Side-chain swaps in a minibinder against a Roseibium N-acetyltransferase

The target was a RimJ/RimL family protein N-acetyltransferase from Roseibium.

Target sequence: MFEASHPVTGVLRAPKSTRLLFSVPTTADSRFILKLMNQPDYHTFIGDRGLKTIADAELYIREKLAPSFMKHGYGLWLVSRKSDKKPVGFGGLVSRDQFDTPDLGYAISHDHQGKGYASEAARAVLDFTTTHLGLDRVLAIVSPENVKSARVLQKVGFRRIRQQRLETSGHIVDVYDRLG

Starting binder: QLTEEDKRFLLRNQLDWAILYFSTKILQYAKEKEEKGESGELTDEELEEFLKEFKKMVKAIKKNAKEQ

Backbone model:
């Protein structure tokens, strides 16, 4: 019978933007990921996964971040500047059991905020959903107190549709959607 | 368009990811064998199947790099 292309092909596609490169996370990124996921606004607005050590971050990458790309053809990409390849954050899509379509996720390292990277990454990921995934609807989930992220989402075409409790964290969040 | 430096960065990243993914699958398989009371060592047949899959992954990564 017809042999399908190798599933790794989906891992090889990534969002594109003017200033940013999107790469799949590996354990080479564990120190940056540990720092990013432990910065105060990450804990405040996204959550605390309890990563304390480099080994914790390596395990998280191996078991949660890296496999998503083979499983879905998407995940949370590491976001780096093209100019010097310095990592600046995460950007991508998350599959949650609670929802039937993926949600946009991003976080920018504190030192690199205020440069339009969040909006640029969000636009690149949304273009990816259209061009490579054929999705006609994408969600985004934001803590109600996270005004900066709400502005980024509205700027890139999201609208707030409801508030609800996330099953995984128990936190109340605003749910946004964007039709493709 | 990606520069040549960008392409080299992404190729290295994708190969690193493939190694990470492959090694993780082997370790998970060995752990599952041990949980069943078996040796966690791969048989020659099991190893051959893992290497065959790894070769396919690396070939796909290299082909994609040429097409960029």
């Amino acid at each position: 019978m017809f042999e399908a292309s190798h599933p790794v092909t989906g891992v090889l596609r990534a969002p594109k933007s003017t200033r940013l490169l999107f790469s799949v996370p590996t354990t080479a990124d564990s120190r940056f990921i540990l720092k990013l996921m432990n910065q105060p606004d990450y804990h405040t607005f996204i959550g605390d996964r309890g990563l304390k050590t480099i080994a914790d971050a390596e395990l998280y990458i191996r078991e949660k971040l890296a496999p998503s790309f083979m499983k879905h053809g998407y995940g949370l990409w590491l976001v780096s500047r093209k100019s010097d390849k310095k990592p600046v954050g995460f950007g991508g899509l998350v599959s949650r059991d609670q929802f039937d379509t993926p949600d946009l996720g991003y976080a920018i390292s504190h030192d690199h905020q205020g440069k339009g990277y969040a909006s640029e990454a969000a636009r690149a990921v949304l273009d990816f959903t259209t061009t490579h995934l054929g999705l006609d609807r994408v969600l985004a989930i934001v803590s109600p107190e996270n005004v900066k992220s709400a502005r980024v989402l509205q700027k890139v075409g999201f609208r707030r549709i409801r508030q609800q409790r996330l099953e995984t964290s128990g936190h109340i969040v605003d749910v946004y959607d964007r039709l493709g | 368009q990606l520069t040549e430096e960008d392409k080299r960065f992404l190729l290295r990243n994708q190969l690193d990811w493939a190694i990470l993914y492959f090694s993780t699958k082997i370790l998970q398989y060995a752990k599952e064998k041990e949980e069943k009371g078996e040796s966690g060592e791969l048989t020659d047949e099991e190893l051959e199947e893992f290497l065959k899959e790894f070769k396919k992954m690396v070939k796909a990564i290299k082909k994609n790099a040429k097409e960029q």

All structures and changes in binding described here were computed rather than measured.

Round 1 tried W17F+S23A. Binder W17 lay against target V8, V11, V24, A66 and M70 and hydrogen-bonded to the A66 backbone, while binder S23 bonded to target R62. Given these swaps, the binder was predicted to bind far worse. F17 kept most of the hydrophobic contacts but lost target V8, and neither new side chain could hydrogen-bond. Those losses may have mattered, though the swaps could not be judged separately.

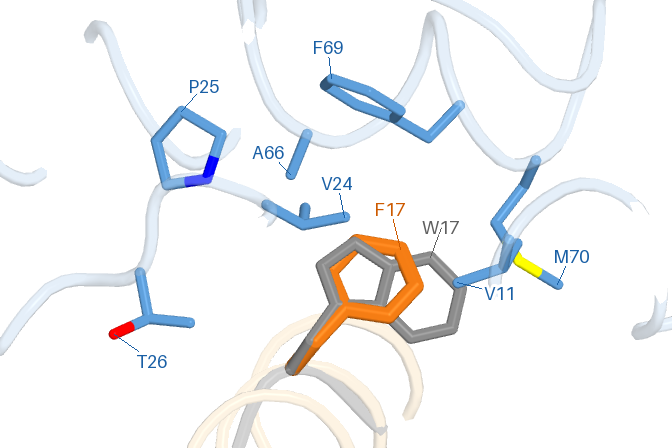
W17F near target V11, V24, A66 and M70, with the old side chain gray, the new one orange and target residues blue. The close-ups each come from a single predicted structure, whose polar contacts are dashed; the text counts only contacts that most of the models share.

Round 2 tried F9Y+L20M. Binder F9 touched target L21 and K85, and binder L20 touched target T26, T27 and R62. In the prediction, this variant outperformed the starting design, and both swaps were carried forward. Y9 kept the same partners, while M20 also reached target I61. The longer, flexible methionine may have fitted this surface more fully, but its share of the gain was not isolated.

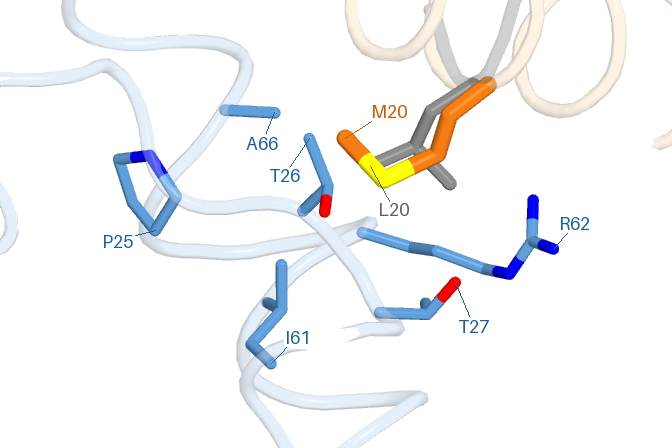
L20M beside target T26, T27, I61 and R62.

Round 3 introduced W17M+I61Y. Binder W17 now rested on target V11, V24, T26, A66 and M70, and binder I61, in the second helix, on target L12. The variant was dropped, with far weaker predicted binding. M17 reached only target V8, V24 and M70, and Y61 found no lasting partner. Losing the broad ring, the compact isoleucine or both probably loosened the hydrophobic packing.

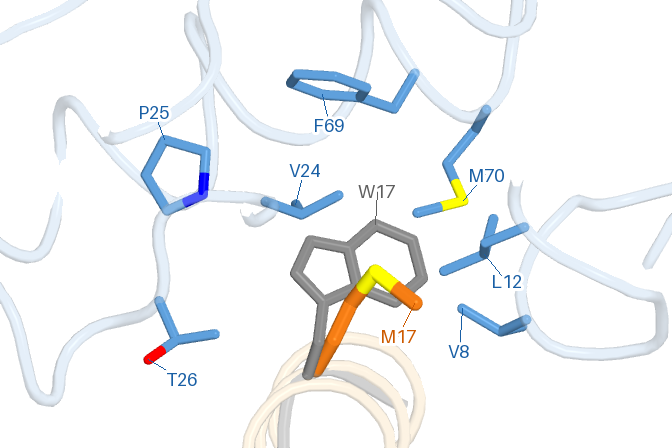
W17M among target V8, V24, F69 and M70.

Round 4 tested Q1H+Y9H. The binder's terminal Q1 grazed target K82, and its Y9 lay on target L21 and K85. Binding was expected to stay about the same, and the swaps were not kept. Each histidine reproduced the earlier contacts, suggesting that a smaller ring could serve at position 9.

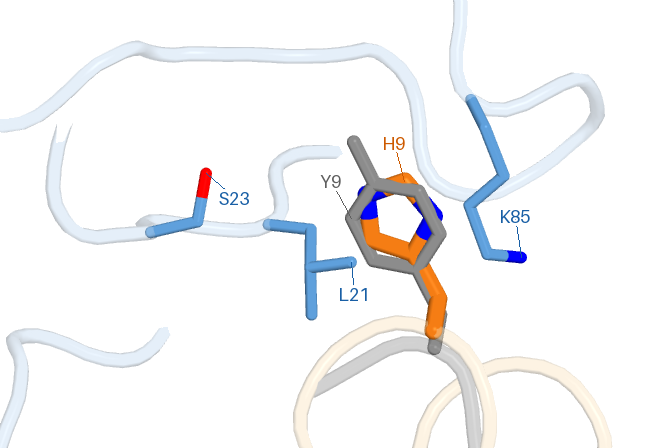
Y9H beside target L21, S23 and K85.

Round 5 tried F22L+M57I. Binder F22 contacted target F2, and binder M57 contacted target M70. Compared with the best design so far, modelled binding was judged worse. L22 had no stable contact, and I57 shifted to target V8. Branched isoleucine may have lacked methionine's reach, although the missing ring at position 22 was another candidate.

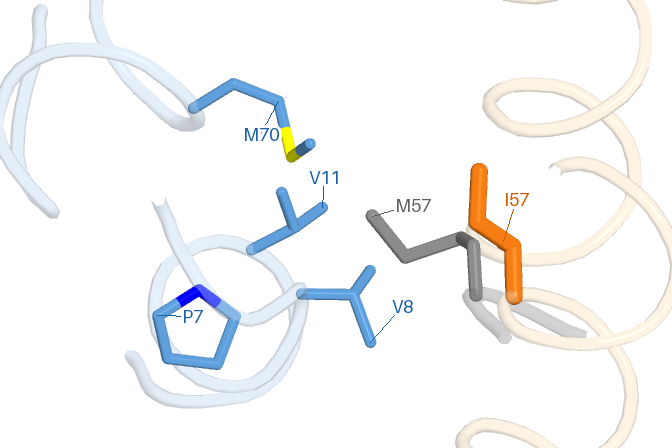
M57I near target V8, V11 and M70.

Round 6 tested F22E+E53Q, changing binder residues that both touched target F2. No appreciable effect on affinity was expected, and neither swap was retained. E22 lost its contact, and Q53 only brushed target H6. These contacts with F2 thus seemed dispensable, making M57I the likelier, though unproven, cause of the previous setback.

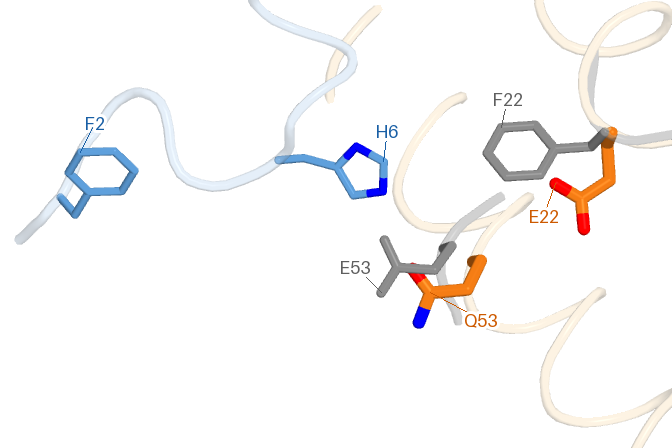
E53Q and F22E with target F2 and H6.

Round 7 introduced Q1Y+Y9D. Binder Q1 lightly touched target K82, while binder Y9 covered target L21 and K85. With these swaps, the binder was predicted to bind less well. Y1 had no steady partner, and D9 formed a salt bridge to K85 but left L21. An exposed charge pair may have been a poor substitute for a ring lying on nonpolar atoms.

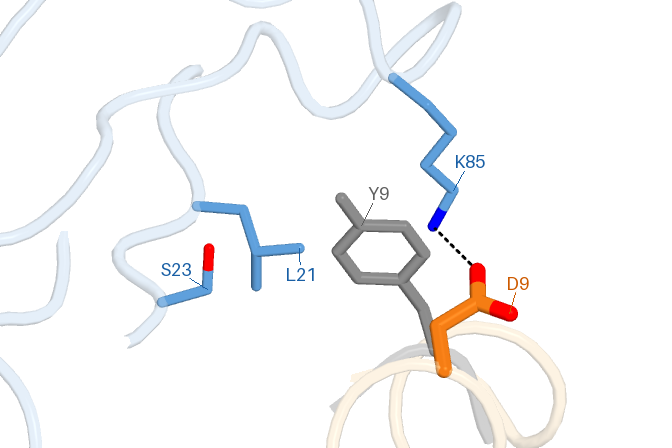
Y9D beside target L21, S23 and K85.

Round 8 tried N13V+W17N. Binder N13 hydrogen-bonded to the backbone of target V24, and binder W17 occupied the patch around target V11, V24 and M70. The variant performed far worse in the prediction than the best design so far. It could not be placed reliably on the target, so its contacts were unknown. Valine's side chain cannot hydrogen-bond and asparagine is small and polar, so both sites plausibly suffered.

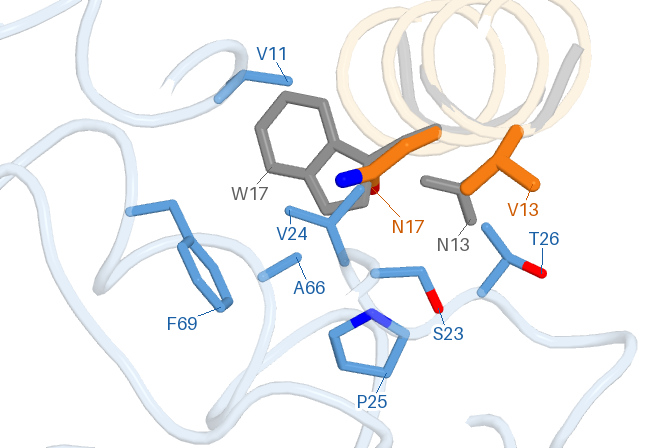
W17N and N13V laid onto the earlier design's pose, near target V11, S23, V24 and A66.

Round 9 tested E46Q+E49Q, at second-helix glutamates that both leaned on target M1. There was no predicted gain or loss, and the swaps were set aside. Q46 only skimmed M1 and Q49 lost touch, suggesting that these charges contributed little.

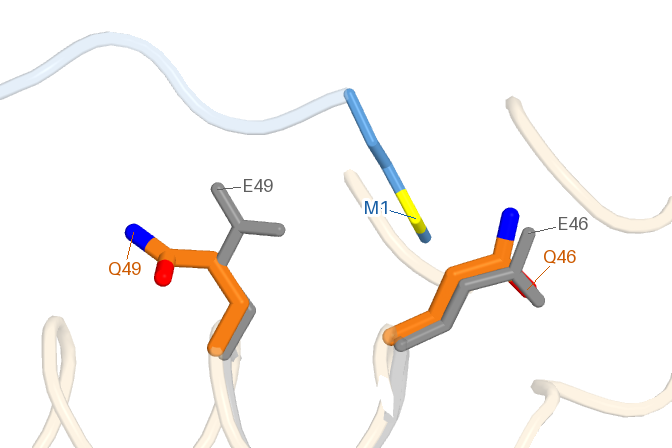
E46Q and E49Q beside target M1.

Round 10 introduced D6Y+Q14I. Binder D6 formed a salt bridge with target K85, and binder Q14 touched target V11. The pair was expected to weaken binding greatly. I14 added target L12, but Y6 held no contact, and binder T24 lost its hydrogen bond to target R62. Removing the aspartate may have been costly, although binder E5 took up a bridge to K85 and Q14I could also have been responsible.

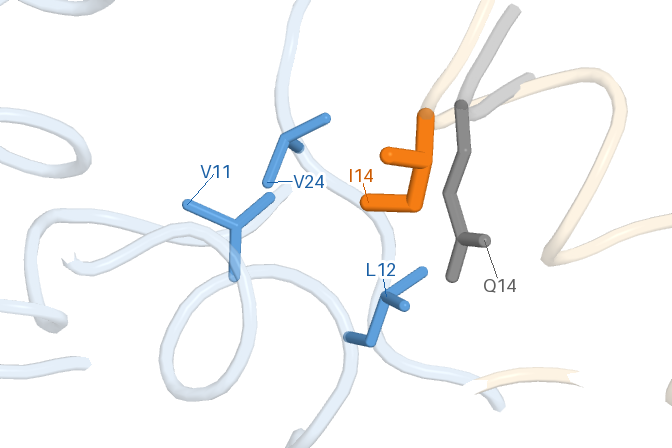
Q14I near target V11, L12 and V24.

Round 11 tried L10I+E53Q. Binder L10 sat against target L21, and binder E53 against target F2. Set against the best design so far, computed binding was worse. I10 scarcely reached L21, Q53 touched target F2 and A4, and binder E46 and F50 left target M1. These small shifts did not clearly explain the decline.

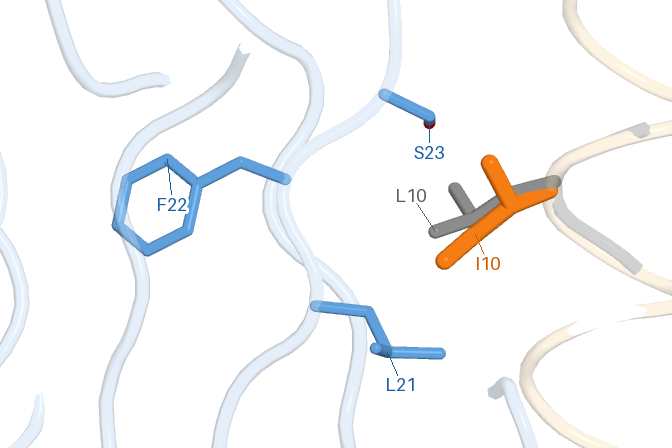
L10I beside target L21, F22 and S23.

Round 12 tested E46I+F50Y. Binder E46 touched target M1, and binder F50 touched target M1 and F2. The predicted effect on affinity was negligible, and the swaps were not adopted. Y50 kept F2, but neither new residue held M1, again suggesting that the target's first residue mattered little.

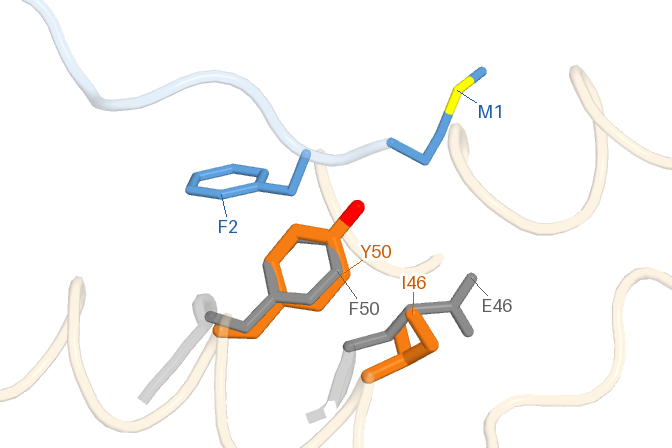
F50Y and E46I with target M1 and F2.

Round 13 introduced N13Y+Q28K. Binder N13 bonded to the target V24 backbone, and binder Q28 grazed target E63. So altered, the binder was predicted to bind far worse. K28 had no lasting contact, while Y13 met target S23 and L78 and hydrogen-bonded to target D29. However, binder W17 lost target T26 and A66, and binder M20 lost target T27, so the bulky tyrosine may have unseated its neighbours along the helix.

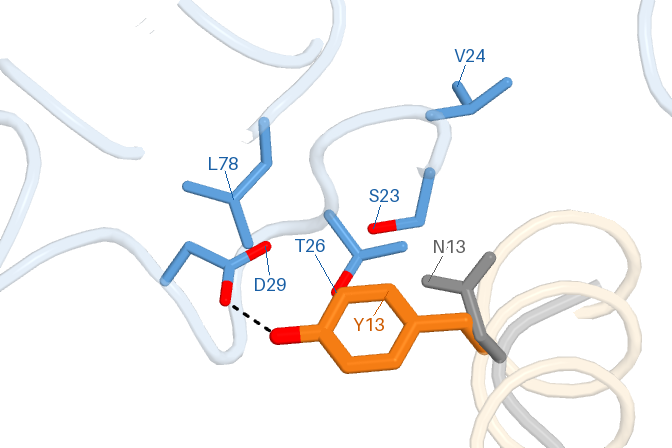
N13Y among target S23, V24, D29 and L78.

Round 14 tried N13K+W17F. Binder N13 bonded to the target V24 backbone, and binder W17 lay on target V11, V24, T26, A66 and M70. In the prediction, the variant performed better than the best design so far, and both swaps were carried forward. K13 touched target S23 and formed a salt bridge with target D29, F17 exchanged target T26 for F69, and binder Y9 gained a hydrogen bond to target S80. Since W17F had fared badly alongside S23A, its value may have depended on the accompanying swap, with flexible lysine here supplying a complementary charge.

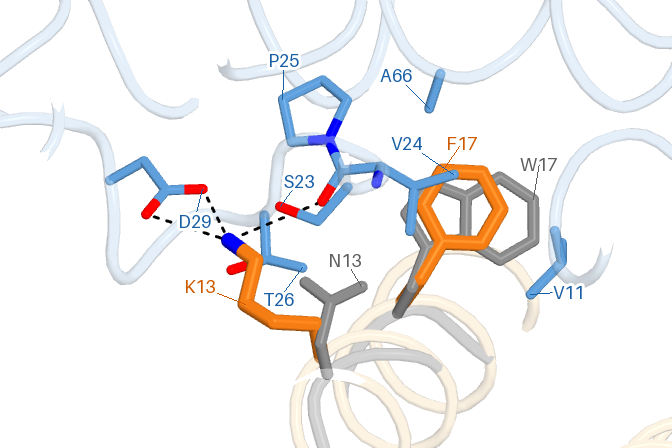
W17F and N13K near target V11, S23, V24, D29 and A66.

Round 15 tested D6E+N64Y. Binder D6 touched target L21 and bridged to target K85, while binder N64 touched target L12. Modelled binding showed neither gain nor loss, and the swaps were left out. E6 lay on target L21 and K82 without the bridge, and Y64 added a hydrogen bond to the L12 backbone. These changes may have been minor or may have cancelled.

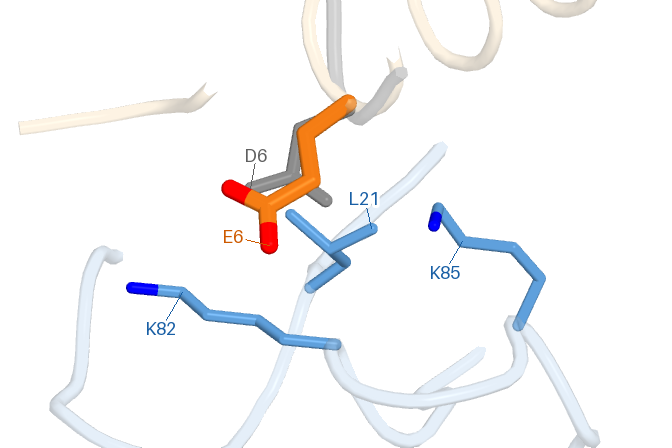
D6E beside target L21, K82 and K85.

Round 16 tried D6E+L10I. Binder D6 contacted target L21 and K85, and binder L10 by now only brushed target L21, F22 and S23. Binding was expected to be essentially unchanged, and neither swap was kept. E6 touched target L21, K82 and K85, and I10 remained marginal. Binder M20 and S23 lost hydrogen bonds to target R62, suggesting that neither those bonds nor the D6 bridge was essential here.

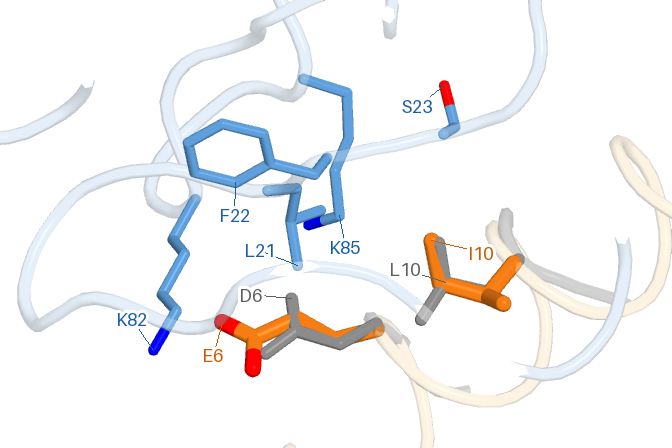
D6E and L10I near target L21, F22, S23, K82 and K85.

The best design overall came from round 14. It carried F9Y+N13K+W17F+L20M, had a confidently modelled interface and was predicted to bind better than the start.

Final binder: QLTEEDKRYLLRKQLDFAIMYFSTKILQYAKEKEEKGESGELTDEELEEFLKEFKKMVKAIKKNAKEQ

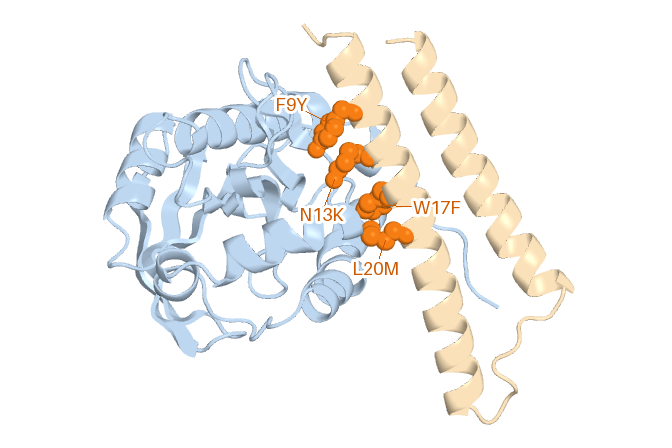
The whole final complex, with the target pale blue, the binder pale orange and side chains that differ from the start as orange spheres.

The predictions favored an interface carried by the binder's first helix, although paired swaps left individual contributions uncertain. They favored a ring at position 9 over target L21 and K85, lysine at 13 facing target D29, an aromatic residue at 17 on target V11, V24, A66, F69 and M70, and methionine at 20 reaching target I61. Either acidic residue served at position 6. On the second helix, binder M57 and I61 appeared worth keeping, whereas contacts with target M1 and F2 seemed largely expendable. The predictions argued against tyrosine at binder positions 6, 13 or 61, aspartate at 9 and, above all, giving up the aromatic ring at 17.